# Side-chain preferences of a minibinder against an anti-sigma factor antagonist

An isoleucine near the end of a helix, just ahead of a loop arginine, marks this site on an anti-sigma factor antagonist from Planctomycetota. The sequence studied may be one domain of the protein.

Target: MSVETRSGCVSRLSRNSIPSAHTKRRLPMAESEELEIDVETHEGATVMKPVGDVDLSRSPVLRNAIRSALNDKPDKLIVELSGVSYMDSSGVATLVEAMQITRKIQAKLVLCNLTDRVQSIFEIARLDQVFTITDDLDSAKAV

Starting 91-residue minibinder: SGLTKPQILRLVKRLHRELTRAQRRAAAEAEALGGGPRGRRASRRARDIAIILDLIAHLIQRIEATDDEEYIEELFQLIMFNINRVREYLA

Backbone model:
Amino acid sequence: MSVETRSGCVSRLSRNSIPSAHTKRRLPMAESEELEIDVETHEGATVMKPVGDVDLSRSPVLRNAIRSALNDKPDKLIVELSGVSYMDSSGVATLVEAMQITRKIQAKLVLCNLTDRVQSIFEIARLDQVFTITDDLDSAKAV
Amino acid sequence: SGLTKPQILRLVKRLHRELTRAQRRAAAEAEALGGGPRGRRASRRARDIAIILDLIAHLIQRIEATDDEEYIEELFQLIMFNINRVREYLA
Repeated sequence: MSVETRSGCVSRLSRNSIPSAHTKRRLPMAESEELEIDVETHEGATVMKPVGDVDLSRSPVLRNAIRSALNDKPDKLIVELSGVSYMDSSGVATLVEAMQITRKIQAKLVLCNLTDRVQSIFEIARLDQVFTITDDLDSAKAV
Repeated sequence: SGLTKPQILRLVKRLHRELTRAQRRAAAEAEALGGGPRGRRASRRARDIAIILDLIAHLIQRIEATDDEEYIEELFQLIMFNINRVREYLA
């Protein structure tokens, strides 16, 4: 069973309103900077795939999606991170909150497919020792 | 830990401020070493420390936002673990 959900579309901003000899975009809040989150269910697990950067401005989108998914009290939440090339400390703190929530509802949290840059931040803060991290989605499903 | 939420916040905020000042000194020292191998290593270390301190700041904000005692204790332990790692880098 699968559920595909897109979030983050509510807060999109256009480029600036000052035209030139050709259409000029607003400030750098273009649509390509939105965080898209694909969500589906697989055998009692919710698989969440954010696509885009997770920074201070976009981590609330991830936080809201996680909280919404965990309201359904799945047995497992898998966050598939192959689409995230950049994450700062606000994104990491959001995943720490997810870990606390999953613990409270007796669910598992598994992260998988970390890109090299995101893996580095986890290693710097020793979060690779705190989270359950697998190399791929199939391994995450097996946890 | 035996500490109340206000006691935890006072402690971790004080340590965070102290280590932030120390990181600024480490970054300045790294800049003074220049772009050679020693300077680049010092710059990477200063950046890693800054990343850890930024995470600590976000975790402190999460403590401020919750009354869940078990969560506060979990956050406190993670903060202190990383504070001690920063101290080791700076020692």

Every structure and effect described here comes from comparing computed models, and nothing is measured. Binder helix 2 lies along target S89, V92, A93 and I124, while helix 3 runs from target Q100 to R126. All swaps are in the binder, and each mutant is compared with the parent sequence, meaning the best design up to that point.

## Helix 2 and the following loop

L59I+D68E is a much poorer predicted binder than the starting design. In the loop, E68 keeps the aspartate's hydrogen bond to target Q100 and salt bridge to K104. On helix 2, however, I59 loses the leucine's contact with target A93 and V96, suggesting that side-chain shape matters here as well as hydrophobicity.

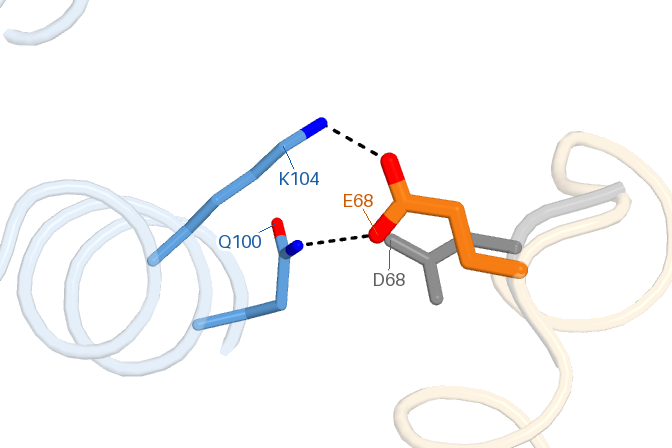
D68E beside target Q100 and K104, with the old side chain gray, the new one orange and target residues blue. Here and below, any dashes link polar atoms that lie close in one sampled model; the text counts only contacts that most of the models share.

H58R+L59N+N82Y is predicted to diminish binding sharply. In the parent sequence, H58 rests against target S89 and S90, L59 covers A93 and V96, and helix 3's N82 grazes A125. The mutant cannot be placed reliably, so the loss cannot be traced to particular contacts.

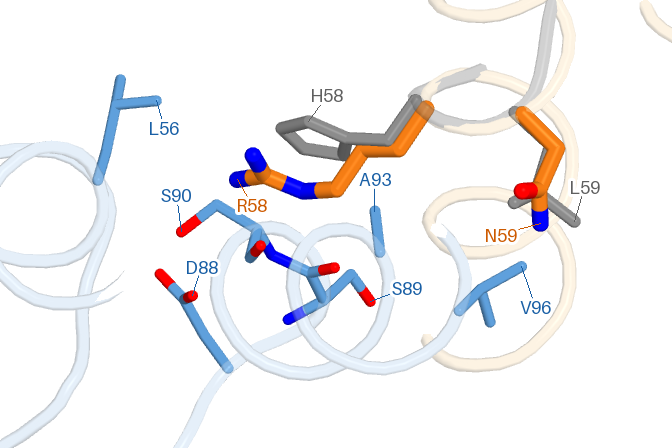
H58R and L59N laid onto the earlier design's pose, near target S89, S90, A93 and V96.

I51F+R62M is a better predicted binder and becomes the parent sequence. Where I51 met only target I124, the larger phenylalanine spreads over D88, S89, I121 and I124. M62 gives up the arginine's salt bridge to target E97 and hydrogen bonds to A93 and T94, but still leans on E97 and removes a positive charge near target R63. Broader burial and less repulsion may both help, even though binder D54 and L55 lose their hydrogen bonds to S89.

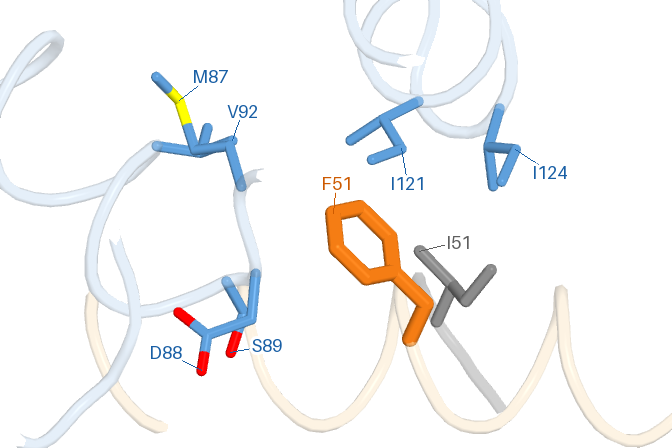
I51F among target D88, S89, V92, I121 and I124.

With D48E+L59M, predicted binding is weaker. E48, on helix 2, meets target I124 as the aspartate did, whereas M59 no longer holds V96. The flexible methionine may fit less well than leucine, though binder E88 also loses its salt bridge to target R126.

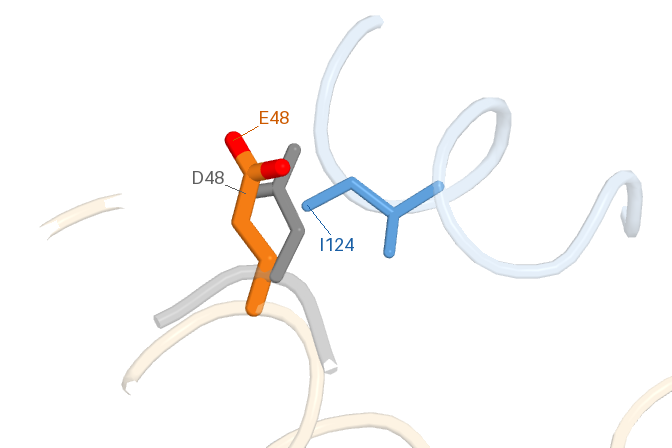
D48E beside target I124.

## The hydrophobic face and its neighbors

L55E+E70F+L78N is strongly disfavored by the calculation. Helix 2's L55 leaves target V92 and A93, helix 3's L78 leaves V96, and the binder adopts a different pose. Position 70 has no persistent contact before or after. Charged or polar groups probably suit this nonpolar surface badly, since burying them costs hydration.

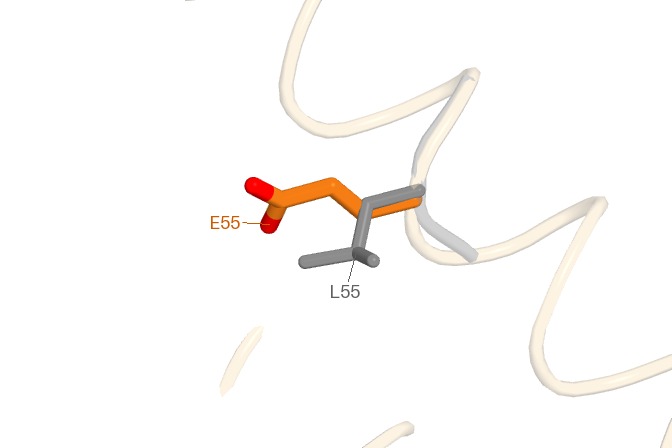
L55E with the old binder laid onto the new pose, where no target residue is close enough to draw.

The modelled interaction gets much weaker with F51H+M62I+D68S. The smaller, more polar H51 only brushes target S89 and I124, making reduced burial a plausible cause. I62 retains contact with target E97, while S68 loses the aspartate's faint approach to Q100 and K104. Binder E88's salt bridge to target R126 also disappears.

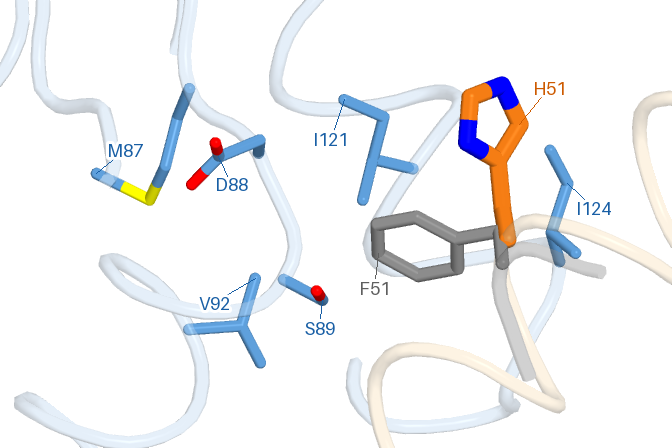
F51H near target D88, S89, I121 and I124.

L59Y+M62V is a far poorer predicted binder. Y59 keeps target V96 and adds A93, so lost contact at that position is not the explanation. The short V62 only skims target R63 and E97, and binder F81 comes away from R126, possibly because the bulky tyrosine alters how the helices sit.

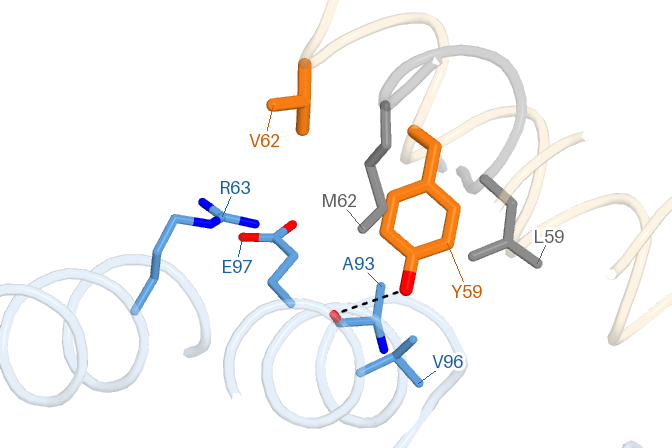
L59Y and M62V facing target R63, A93, V96 and E97.

Predicted binding is much weaker for F51Y+R85Y+E88K. Y51 hydrogen-bonds to the backbone of target M87 and D88 but loses I124. On helix 3, Y85 forfeits the arginine's hydrogen bond to the I124 backbone and most of its contact with target R126, and K88 cannot form the glutamate's salt bridge to R126. The new hydrogen bonds apparently do not offset these losses.

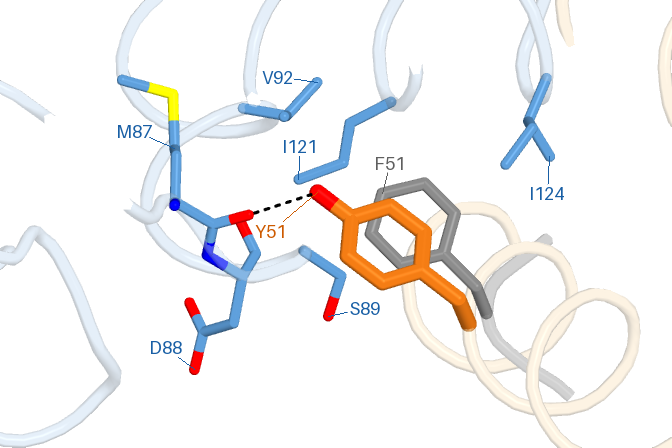
F51Y beside target M87, D88, S89, I121 and I124.

L59Q+E70K is heavily disfavored by the calculation. The polar Q59 makes only glancing contact with target V96, and binder E88 loses its salt bridge to R126. Position 70 still has no lasting partner, although lysine may be unwelcome on a helix facing target R103 and K104.

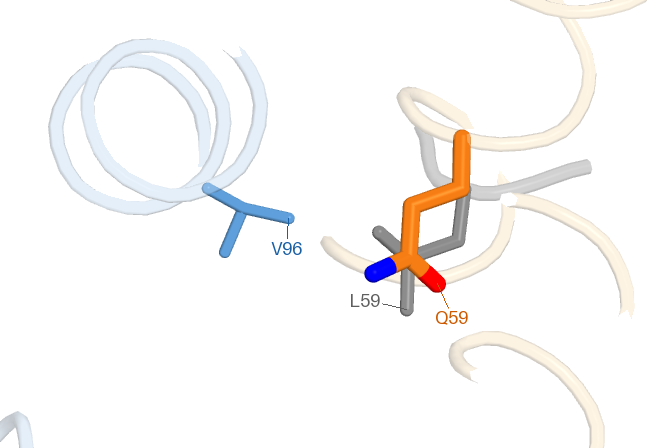
L59Q opposite target V96.

D48I+L55M+E88Q is predicted to diminish binding greatly. It replaces residues that meet target I124, cover V92 and A93, and pair with R126, respectively. No dependable arrangement of the complex emerges, leaving each swap's share unknown.

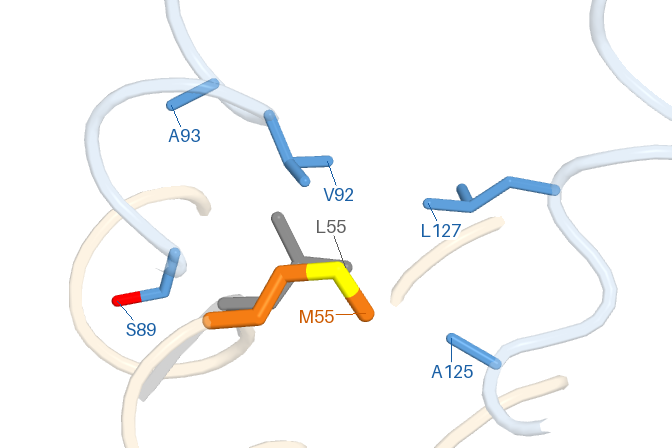
L55M near target S89, V92, A93, A125 and L127.

## The flanks at target I124 and R103

I52M+E74D+E88Y leaves predicted binding about the same, and the parent sequence is retained. On helix 2, M52 keeps target I124 but loses A125. On helix 3, the shorter D74 preserves the salt bridge to target R103. Y88 drops the one to R126, which therefore appears dispensable, at least in this combination.

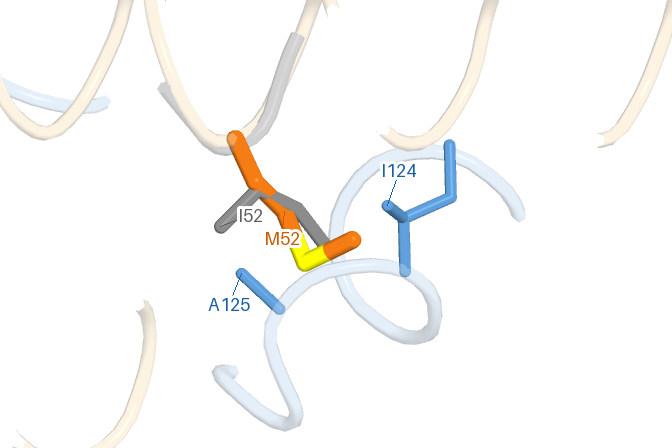
I52M beside target I124 and A125.

I52L+E74Y is a comparable predicted binder and is not carried forward. L52 covers target I124 and A125 just as isoleucine does. Y74 trades the R103 salt bridge for light contacts around target V96, M99, Q100, R103 and V130, suggesting some latitude at this edge.

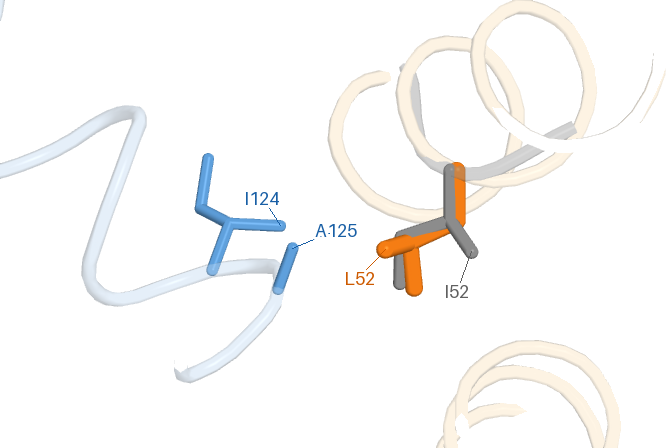
I52L near target I124 and A125, with the old binder laid onto the new pose.

Q23Y+D54S+Y71D is predicted to boost binding and becomes the new parent sequence. Y71, on helix 3, simply rested against target Q100. D71 keeps that contact, adds a backbone hydrogen bond to it and forms salt bridges with R103 and K104, a natural match for this basic patch. On helix 2, S54 hydrogen-bonds to target S89, which D54 had only grazed, while position 23 on helix 1 stays out of the interface. Either polar gain could account for the improvement.

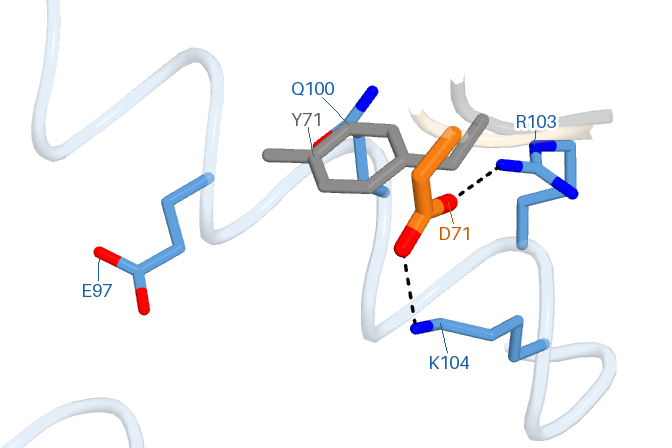
Y71D facing target E97, Q100, R103 and K104.

## Across helices 2 and 3

With D48A+L75Y+R85F, the modelled interaction gets far weaker. A48 scarcely reaches target I124, and F85 keeps R126 but loses the hydrogen bond to the I124 backbone. On helix 3, Y75 adds target V96 to the leucine's contact with Q100. Binder L59 and M62 both lose V96, so the large ring may be displacing them.

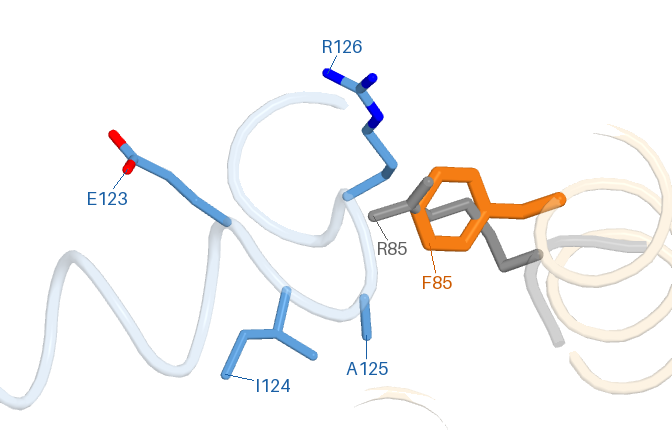
R85F beside target E123, I124, A125 and R126.

L55G+E74A+Y89E is a much poorer predicted binder, and its position on the target is uncertain. Glycine removes the side chain covering target V92 and A93 and may destabilize helix 2. Alanine removes the groups that bond to target Q100 and R103, while binder Y89 had only brushed I124.

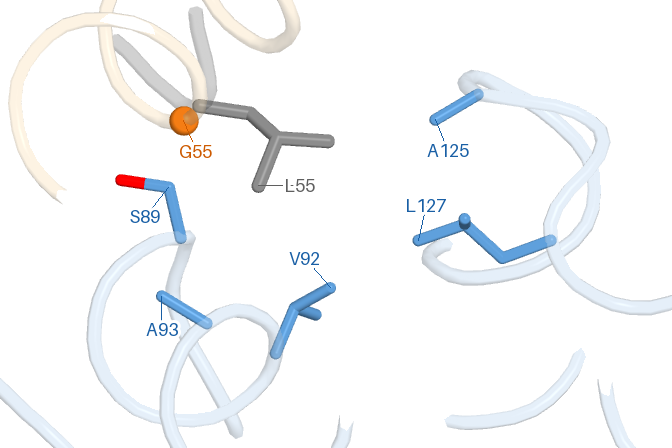
L55G near target S89, V92, A93, A125 and L127.

Predicted binding is essentially unchanged by D48R+I52L, so the parent sequence stays. R48 lies against target I124 despite the reversed charge, and L52 keeps I124 while adding A125. A negative charge at binder position 48 thus seems unnecessary.

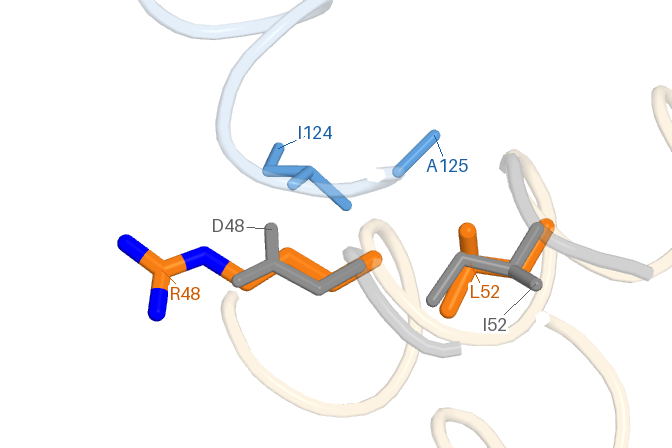
I52L and D48R beside target I124 and A125.

L59M+D71F is predicted to diminish binding severely. M59 again loses target V96. F71 still touches target Q100 but gives up the backbone hydrogen bond and the salt bridges to R103 and K104, and binder E74 and L75 lose interactions with Q100. This supports a role for the acid at 71, although the methionine may share the cost.

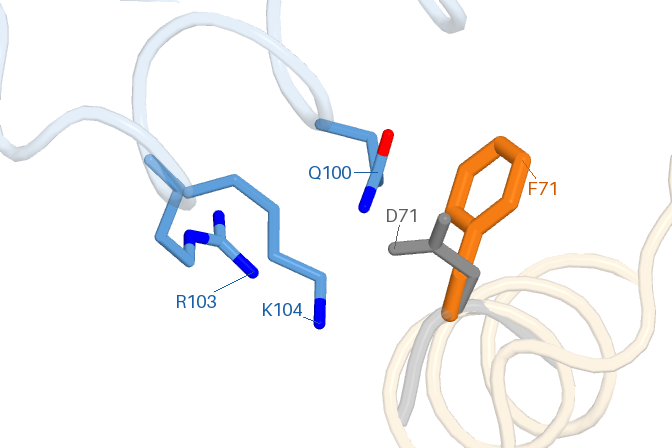
D71F facing target Q100, R103 and K104.

F81Y+R85L is neither favored nor disfavored by the calculation, and is not kept. On helix 3, Y81 stays against target R126 and adds a hydrogen bond to Q129. L85 loses the bond to the I124 backbone, but contacts A125 and R126 without setting positive charges side by side. These gains and losses may cancel.

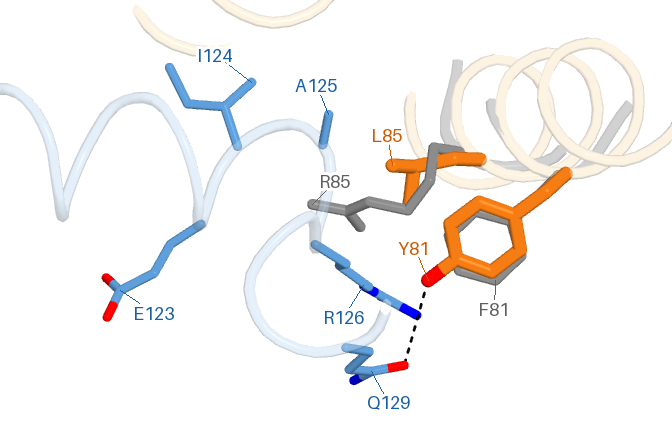
R85L and F81Y near target I124, A125, R126 and Q129.

## The interface as a whole

The best design carries Q23Y+I51F+D54S+R62M+Y71D. It is a far better predicted binder than the start, and its interface is modelled with confidence.

Final sequence: SGLTKPQILRLVKRLHRELTRAYRRAAAEAEALGGGPRGRRASRRARDIAFILSLIAHLIQMIEATDDEEDIEELFQLIMFNINRVREYLA

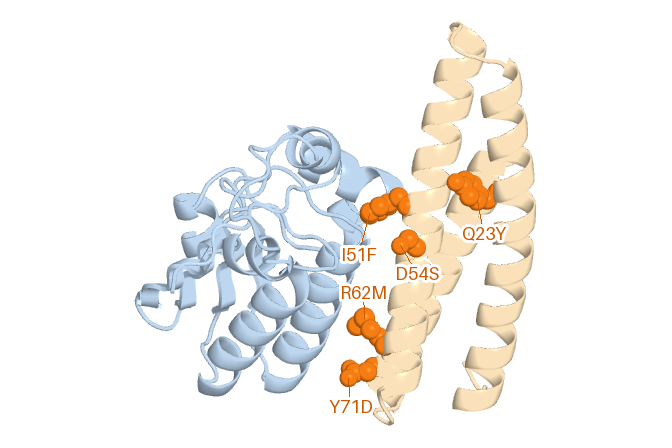
The final complex, with the target pale blue, the binder pale orange and side chains that differ from the start as orange spheres.

Because swaps always come in groups, preferences at single positions are inferences. The predictions favor a hydrophobic center: phenylalanine at binder 51 against target I121 and I124, leucine at 55 over V92 and A93, leucines at 59 and 78 against V96, and methionine at 62 across A93, V96 and E97. Around it, they favor serine at 54 and histidine at 58 for hydrogen bonds to target S89. They also favor acids facing target R103 and K104, especially binder D71, accompanied by D68, E70 and E74. Binder 48, 52, 74, 81, 85 and 88 each accept some substitutions with little predicted effect.

The calculations argue against polar residues in the hydrophobic center, a more polar ring at 51, short branched side chains at 62, and bulky rings at 71 or 75. Leucine is the safest choice at 55 and 59, where every mutant with a replacement, even a hydrophobic one, is a poorer predicted binder.